# Designing a minibinder against a Mur ligase central domain

A phenylalanine on one of the target's strands is the landmark of this site: in the starting design, a binder strand, loop and helix all gather around it. The target is a Mur ligase central domain-containing protein from Bacteroidota, and the binder is a miniprotein of 70 residues.

Target sequence: MDKSKTVILGSGVSGIGAVKLAQKKGLDIFLSDSKNIKSETKKLLSKLEVKYEESGHTENLIKDSNEIIISPGIDLRSLIKSKPSLKKKKIISEVEFASRYTNAFIIAVTGTNGKTTTSKLIYHILKNSGFNVGLAGNIGYSFSESIVENQFDYYVLEISSFQLGSYYKF

Starting binder: SLRESLARIFRKKPGADIIIFLQDPKNRKIVGPIPYDDKDVDLAEILRRILEVIKRYREEEEEEKRRRRR

The binder's first strand pairs with the target backbone from I106 to T112. Its second helix covers a hydrophobic surface made of that phenylalanine, F105, together with I107, L121, I122, I125, F131 and Y154.

All structures and binding effects here are computed, and only experiments could confirm them. Each step makes substitutions in the parent sequence, the best binder so far, and is compared with it.

## Step 1: I54→L/R58→H

I54→L/R58→H ranks far lower and is dropped. In the parent's second helix, I54 rests against target F105 and Y154, while R58 hydrogen-bonds to Y154. Histidine may be too short to keep that bond, but the variant has no reliable modelled pose, and this step cannot apportion the loss.

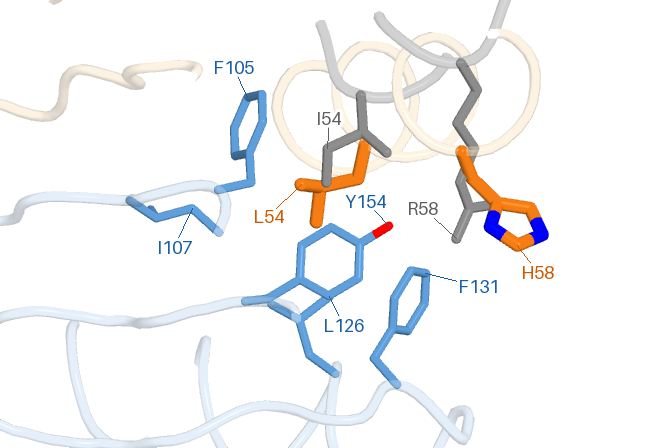
I54→L/R58→H near target F105, F131 and Y154, with old side chains in gray, new ones in orange and target residues in blue. Dashes in these pictures mark polar contacts in a single prediction; the discussion ignores those that don't recur across predictions.

## Step 2: F21→T/Q23→Y

F21→T/Q23→Y leaves the ranking about level, so the parent sequence stays. Both strand positions keep their backbone bonds, to target A108 and I106 respectively. The small threonine gives up packing against A108 and L164, while tyrosine adds packing against I106. Strand pairing can thus survive very different side chains.

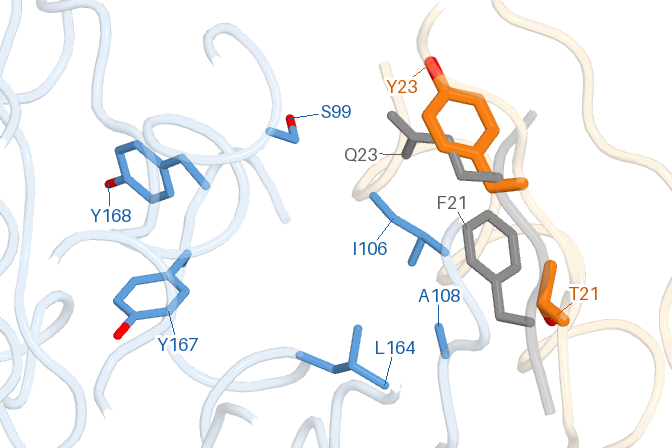
F21→T/Q23→Y beside target I106, A108 and L164.

## Step 3: I46→V/L47→G

The calculation disfavors I46→V/L47→G, and neither is kept. In the second helix, V46 engages target I122 more than isoleucine does, but G47 loses leucine's hold on I122 and only grazes I125. Glycine probably leaves this hydrophobic patch poorly covered and may also loosen the helix.

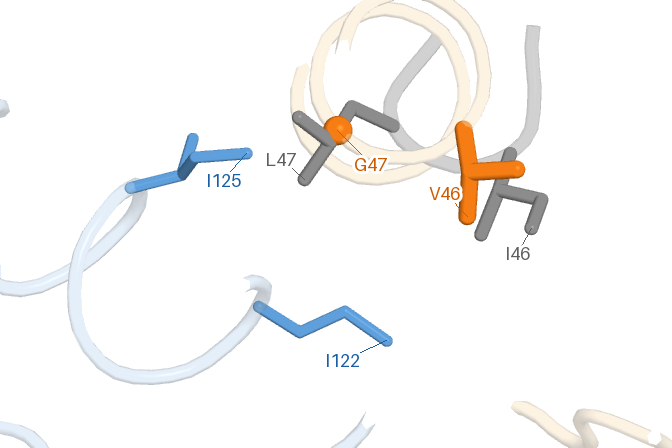
I46→V/L47→G facing target I122 and I125.

## Step 4: I54→L

On its own, I54→L gives a predicted loss and is set aside. Leucine retains target F105 and Y154 and also reaches I107, L126 and F131, while the distant binder D17 loses a hydrogen bond to target T112. Broader contact need not mean better fit. The milder loss than in step 1 suggests that R58→H adds to the damage there.

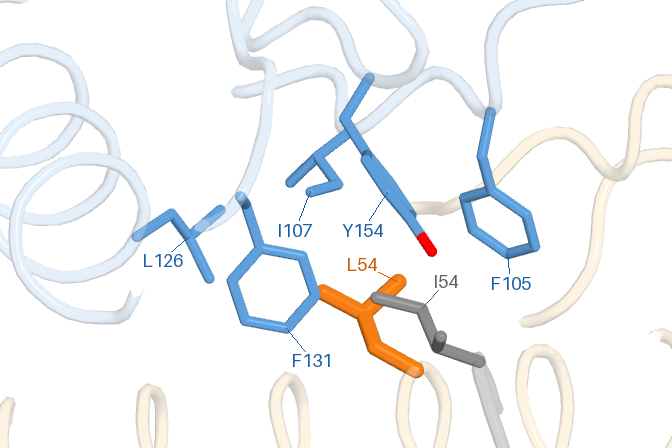
I54→L among target F105, I107, L126, F131 and Y154.

## Step 5: L47→V/L51→E

L47→V/L51→E ranks worse, leaving the parent in place. The original helix leucines cover target I122 and I125 from position 47, and F131 from position 51. The variant cannot be placed with confidence; a shorter side chain and a charge beside a nonpolar surface are both plausible causes.

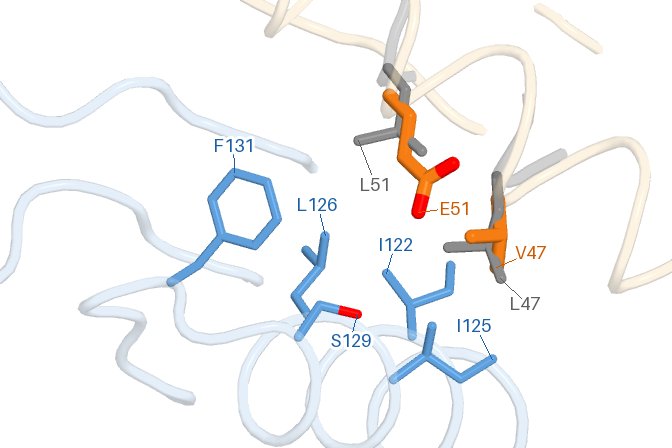
L47→V/L51→E near target I122, I125, L126 and F131.

## Step 6: L43→M/I50→D

A large predicted loss follows L43→M/I50→D, which is discarded. In the parent helix, L43 meets target L121 and I125, and I50 meets I107 and I122. No dependable pose emerges for the variant. Burying aspartate's charge between isoleucines is the likelier problem, though neither substitution is tested alone.

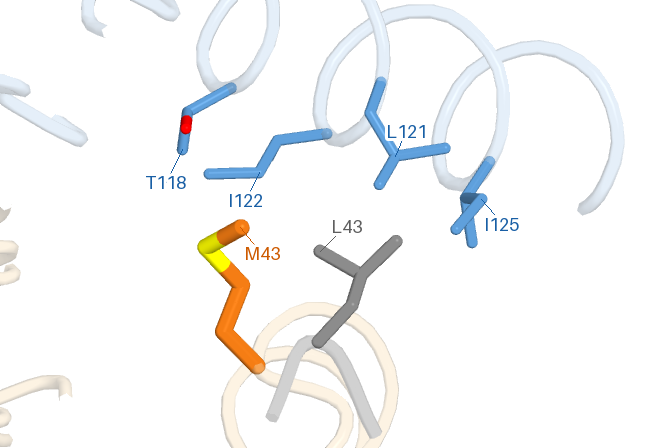
L43→M beside target T118, L121, I122 and I125.

## Step 7: R28→L/R58→Y

R28→L/R58→Y is predicted to diminish binding sharply and is not kept. The parent's loop residue R28 hydrogen-bonds to target S99, and its helix residue R58 to Y154. Removing both long, flexible donors may cost these polar links, but the variant's placement is too uncertain to tell.

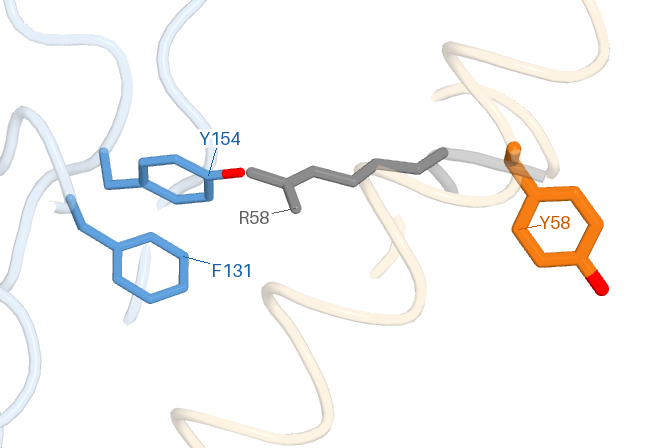
R58→Y near target F131 and Y154, with the variant laid onto the parent's pose.

## Step 8: Q23→N/L47→Q

Q23→N/L47→Q ranks far worse, and the parent stands. Binder Q23 pairs with target I106 through its backbone, which asparagine could also do in principle, whereas L47 lies against I122 and I125. With no trustworthy pose, we can only suspect the polar amide at 47, in keeping with the losses whenever this leucine is replaced.

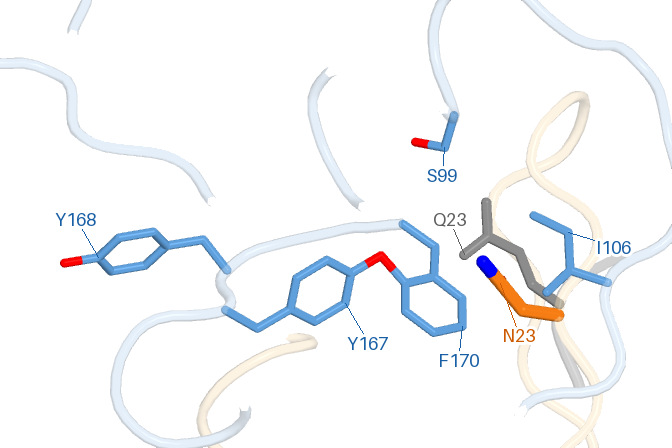
Q23→N near target S99, I106, Y168 and F170.

## Step 9: D24→S

D24→S ranks higher and enters the parent sequence. At the end of the first strand, aspartate and serine alike only brush target F105. Elsewhere, binder F10 gains packing against target S161, and binder D17 a hydrogen bond to N113. The local contacts do not explain the gain, although removing a charge beside an aromatic ring may help.

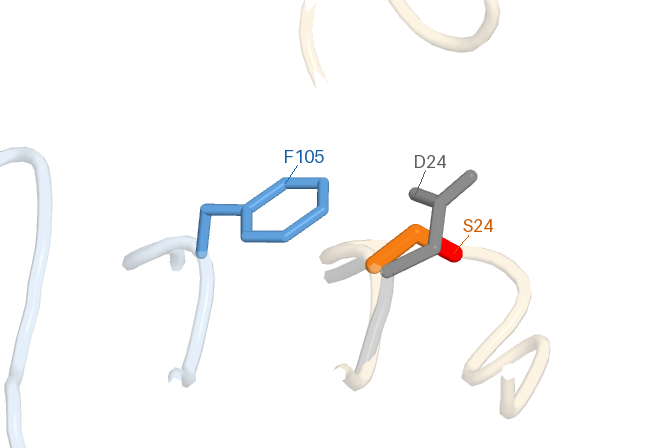
D24→S next to target F105.

## Step 10: D17→V/R28→H

D17→V/R28→H brings a predicted loss and is dropped. At the start of the strand, D17 pairs with the backbone of target T112 and N113 and also hydrogen-bonds and packs with N113; valine holds only T112. In the loop, H28 loses arginine's bond to the target S99 backbone. Either polar loss could matter.

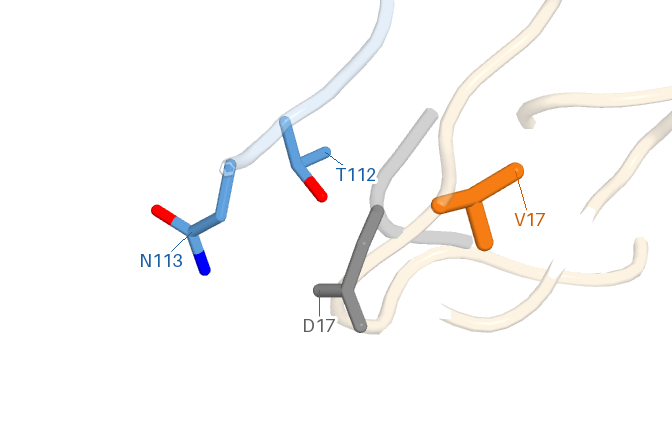
D17→V beside target T112 and N113.

## Step 11: D38→L/K55→A

The calculation favors D38→L/K55→A, and both are carried forward. Loop residue D38 has no lasting contact, whereas L38 lightly touches target N113 and G114. Helix position 55 stays off the target as lysine or alanine. Some contacts elsewhere disappear, including binder R28's bond to target S99, so the interface offers no clear explanation; an effect on the binder's own fold is possible.

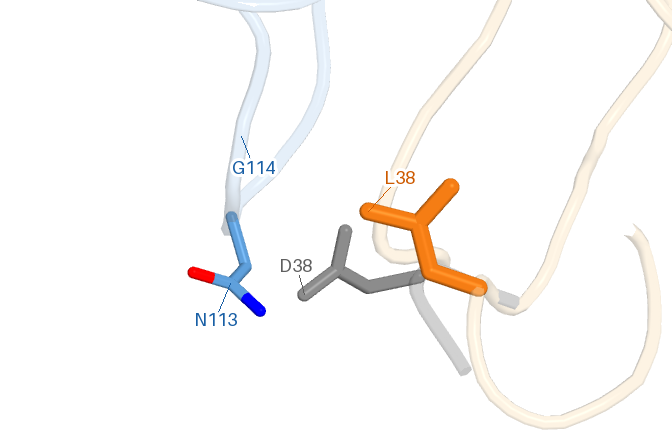
D38→L near target N113 and G114.

## Step 12: L43→Y

With L43→Y the ranking is essentially unchanged, and leucine stays. Tyrosine preserves the helix's contact with target L121 and adds packing and a hydrogen bond to T118, while binder I18 loses touch with target K115. This partly polar edge seems to accommodate a hydroxyl-bearing ring without rewarding it.

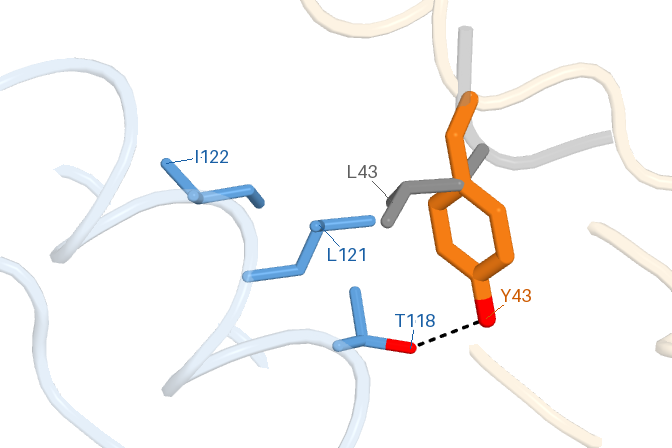
L43→Y facing target T118, L121 and I122.

## Step 13: I18→W/S24→A

I18→W/S24→A ranks much lower and is rejected. Tryptophan keeps the strand's contacts with target G114, K115 and T118 but loses V109; A24 meets F105 as serine does. Backbone bonds from binder G15, A16 and D17 to target T112 and N113 are lost, suggesting that the bulky indole pushes this segment away from the target loop.

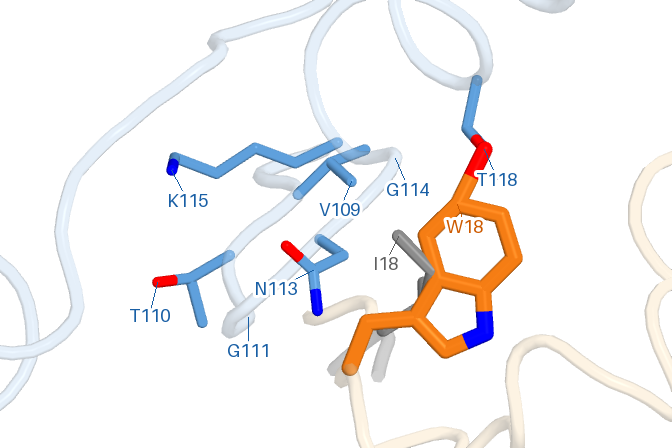
I18→W among target V109, G114, K115 and T118.

## Step 14: Q23→Y

Q23→Y alone is disfavored by the calculation, so glutamine remains. Tyrosine again adds packing to the backbone pairing with target I106. However, binder P25 shifts from target N103 and A104 toward I106, and binder G15 loses its bond to T112. The level result in step 2 involves another parent and F21→T, so the ring's cost may depend on context.

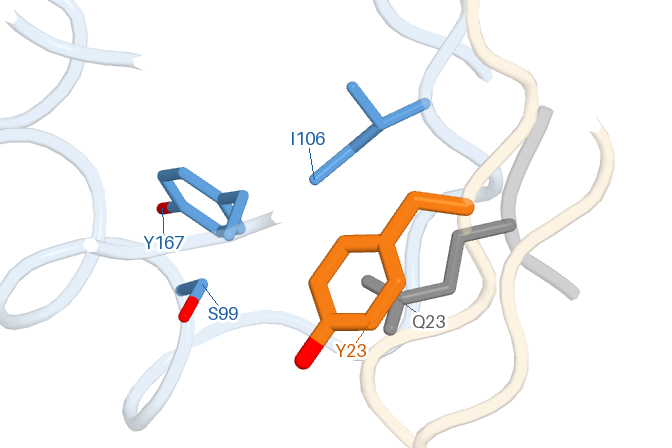
Q23→Y near target S99, I106 and Y167.

## Step 15: Q23→M/L43→S

Q23→M/L43→S is predicted to diminish binding and is left behind. Methionine adds packing against target I106, and serine still touches L121. Binder R28 gains bonds to the target backbone, but binder G15 and S24 lose contacts with T112 and F105 respectively. Serine may cover L121 less well than leucine, though its effect is not isolated.

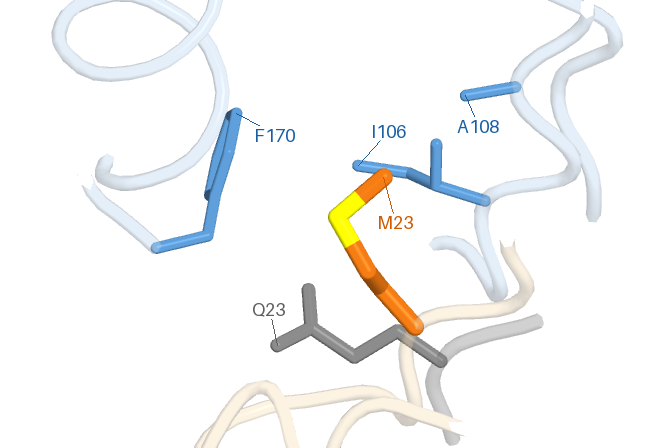
Q23→M beside target I106, A108 and F170.

## Step 16: F21→I/K26→V

F21→I/K26→V yields a predicted gain and becomes the parent sequence. Position 21 keeps its backbone pairing with target A108, while its packing moves from A108 to L164. Loop position 26 has no stable contact before or after. Elsewhere, binder I30, V53 and Y57 pick up target Y168, F105 and Y154 respectively. Isoleucine's preference for strands may help, but either substitution could be responsible.

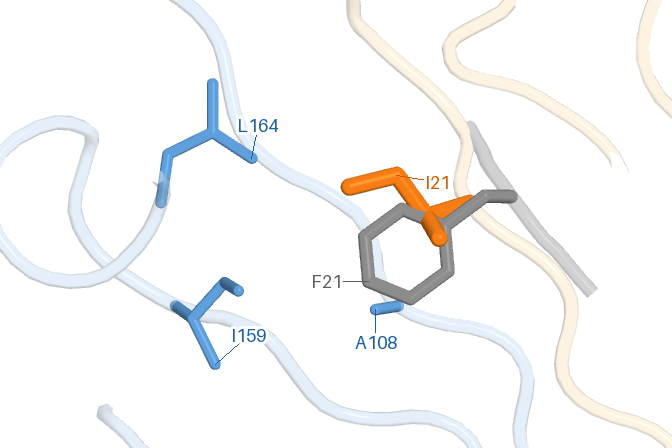
F21→I near target A108, I159 and L164.

## Step 17: I18→V/L22→Q

The calculation strongly disfavors I18→V/L22→Q, and the parent is retained. V18 gives up packing against target V109, G114, K115 and T118. Q22 abandons F105 and I107 and hydrogen-bonds to Y167 and Y168. The binder shifts so that positions 18, 20 and 22 take the backbone partners of 19, 21 and 23. The original hydrophobic side chains probably help set the strand's register.

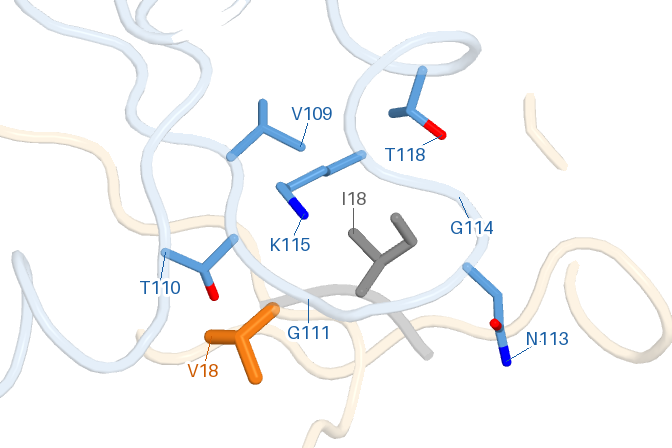
I18→V among target V109, T110, G114, K115 and T118.

## Step 18: Q23→R

Q23→R ranks about the same and is not adopted. Arginine keeps the pairing with target I106, trades packing against Y168 for I106 and F170, and hydrogen-bonds to the backbone of S99 and T102. Binder I21 and P25 lose target L164 and A104 respectively, which may offset these additions.

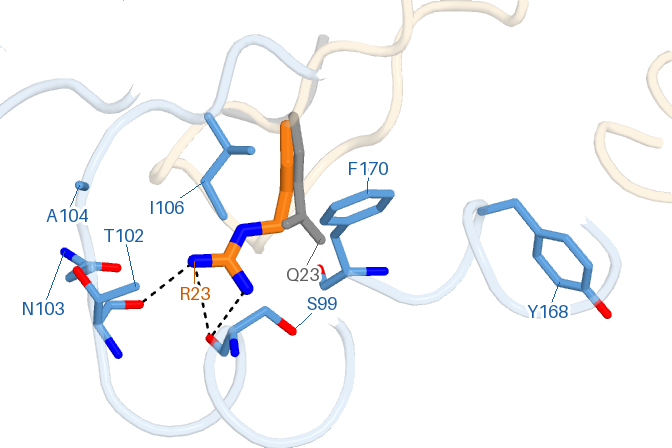
Q23→R near target S99, T102, I106, Y168 and F170.

## The resulting design

The best design is that of step 16, carrying F21→I/D24→S/K26→V/D38→L/K55→A. It ranks far higher than the start, and its interface is predicted with confidence.

Final binder: SLRESLARIFRKKPGADIIIILQSPVNRKIVGPIPYDLKDVDLAEILRRILEVIARYREEEEEEKRRRRR

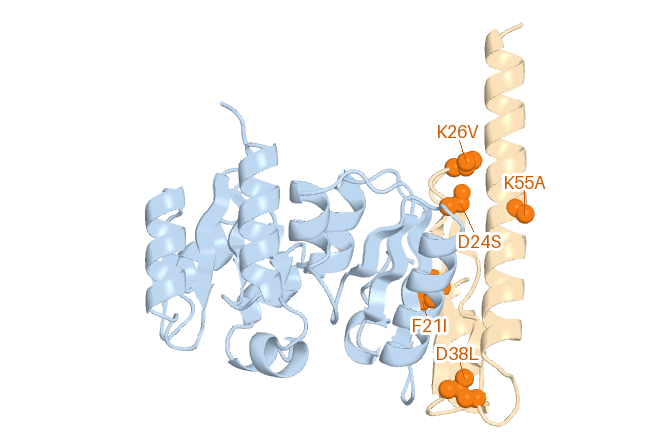
The final complex, with the target in pale blue, the binder in pale orange and side chains that differ from the start as orange spheres.

## What this target wants from a binder

The predictions favor a strand, binder positions 17 to 23, that pairs with the target backbone from I106 to N113, with binder G15 and A16 bonding to target T112. Its preferred packing residues are medium-sized and aliphatic: I18 against target V109 and T118, I21 against L164, and L22 against F105 and I107. Serine is favored over aspartate at 24, the only gain traced to a single substitution.

On the helix, the favored design keeps L47, I50 and I54 over the target's hydrophobic surface, with V53 and Y57 helping to enclose target F105. Binder position 43 accepts leucine or tyrosine, and 23 accepts glutamine or arginine. Binder D17, R28 and R58 are best retained, although their replacements are tested only in pairs.

The calculations argue against leucine at 54 and, from paired substitutions, against shrinking 47, resizing 18, or placing polar or charged groups at 22, 47, 50 and 51. Extra contacts alone do not reliably raise the ranking; the predictions favor an intact strand register beside a well-covered hydrophobic patch.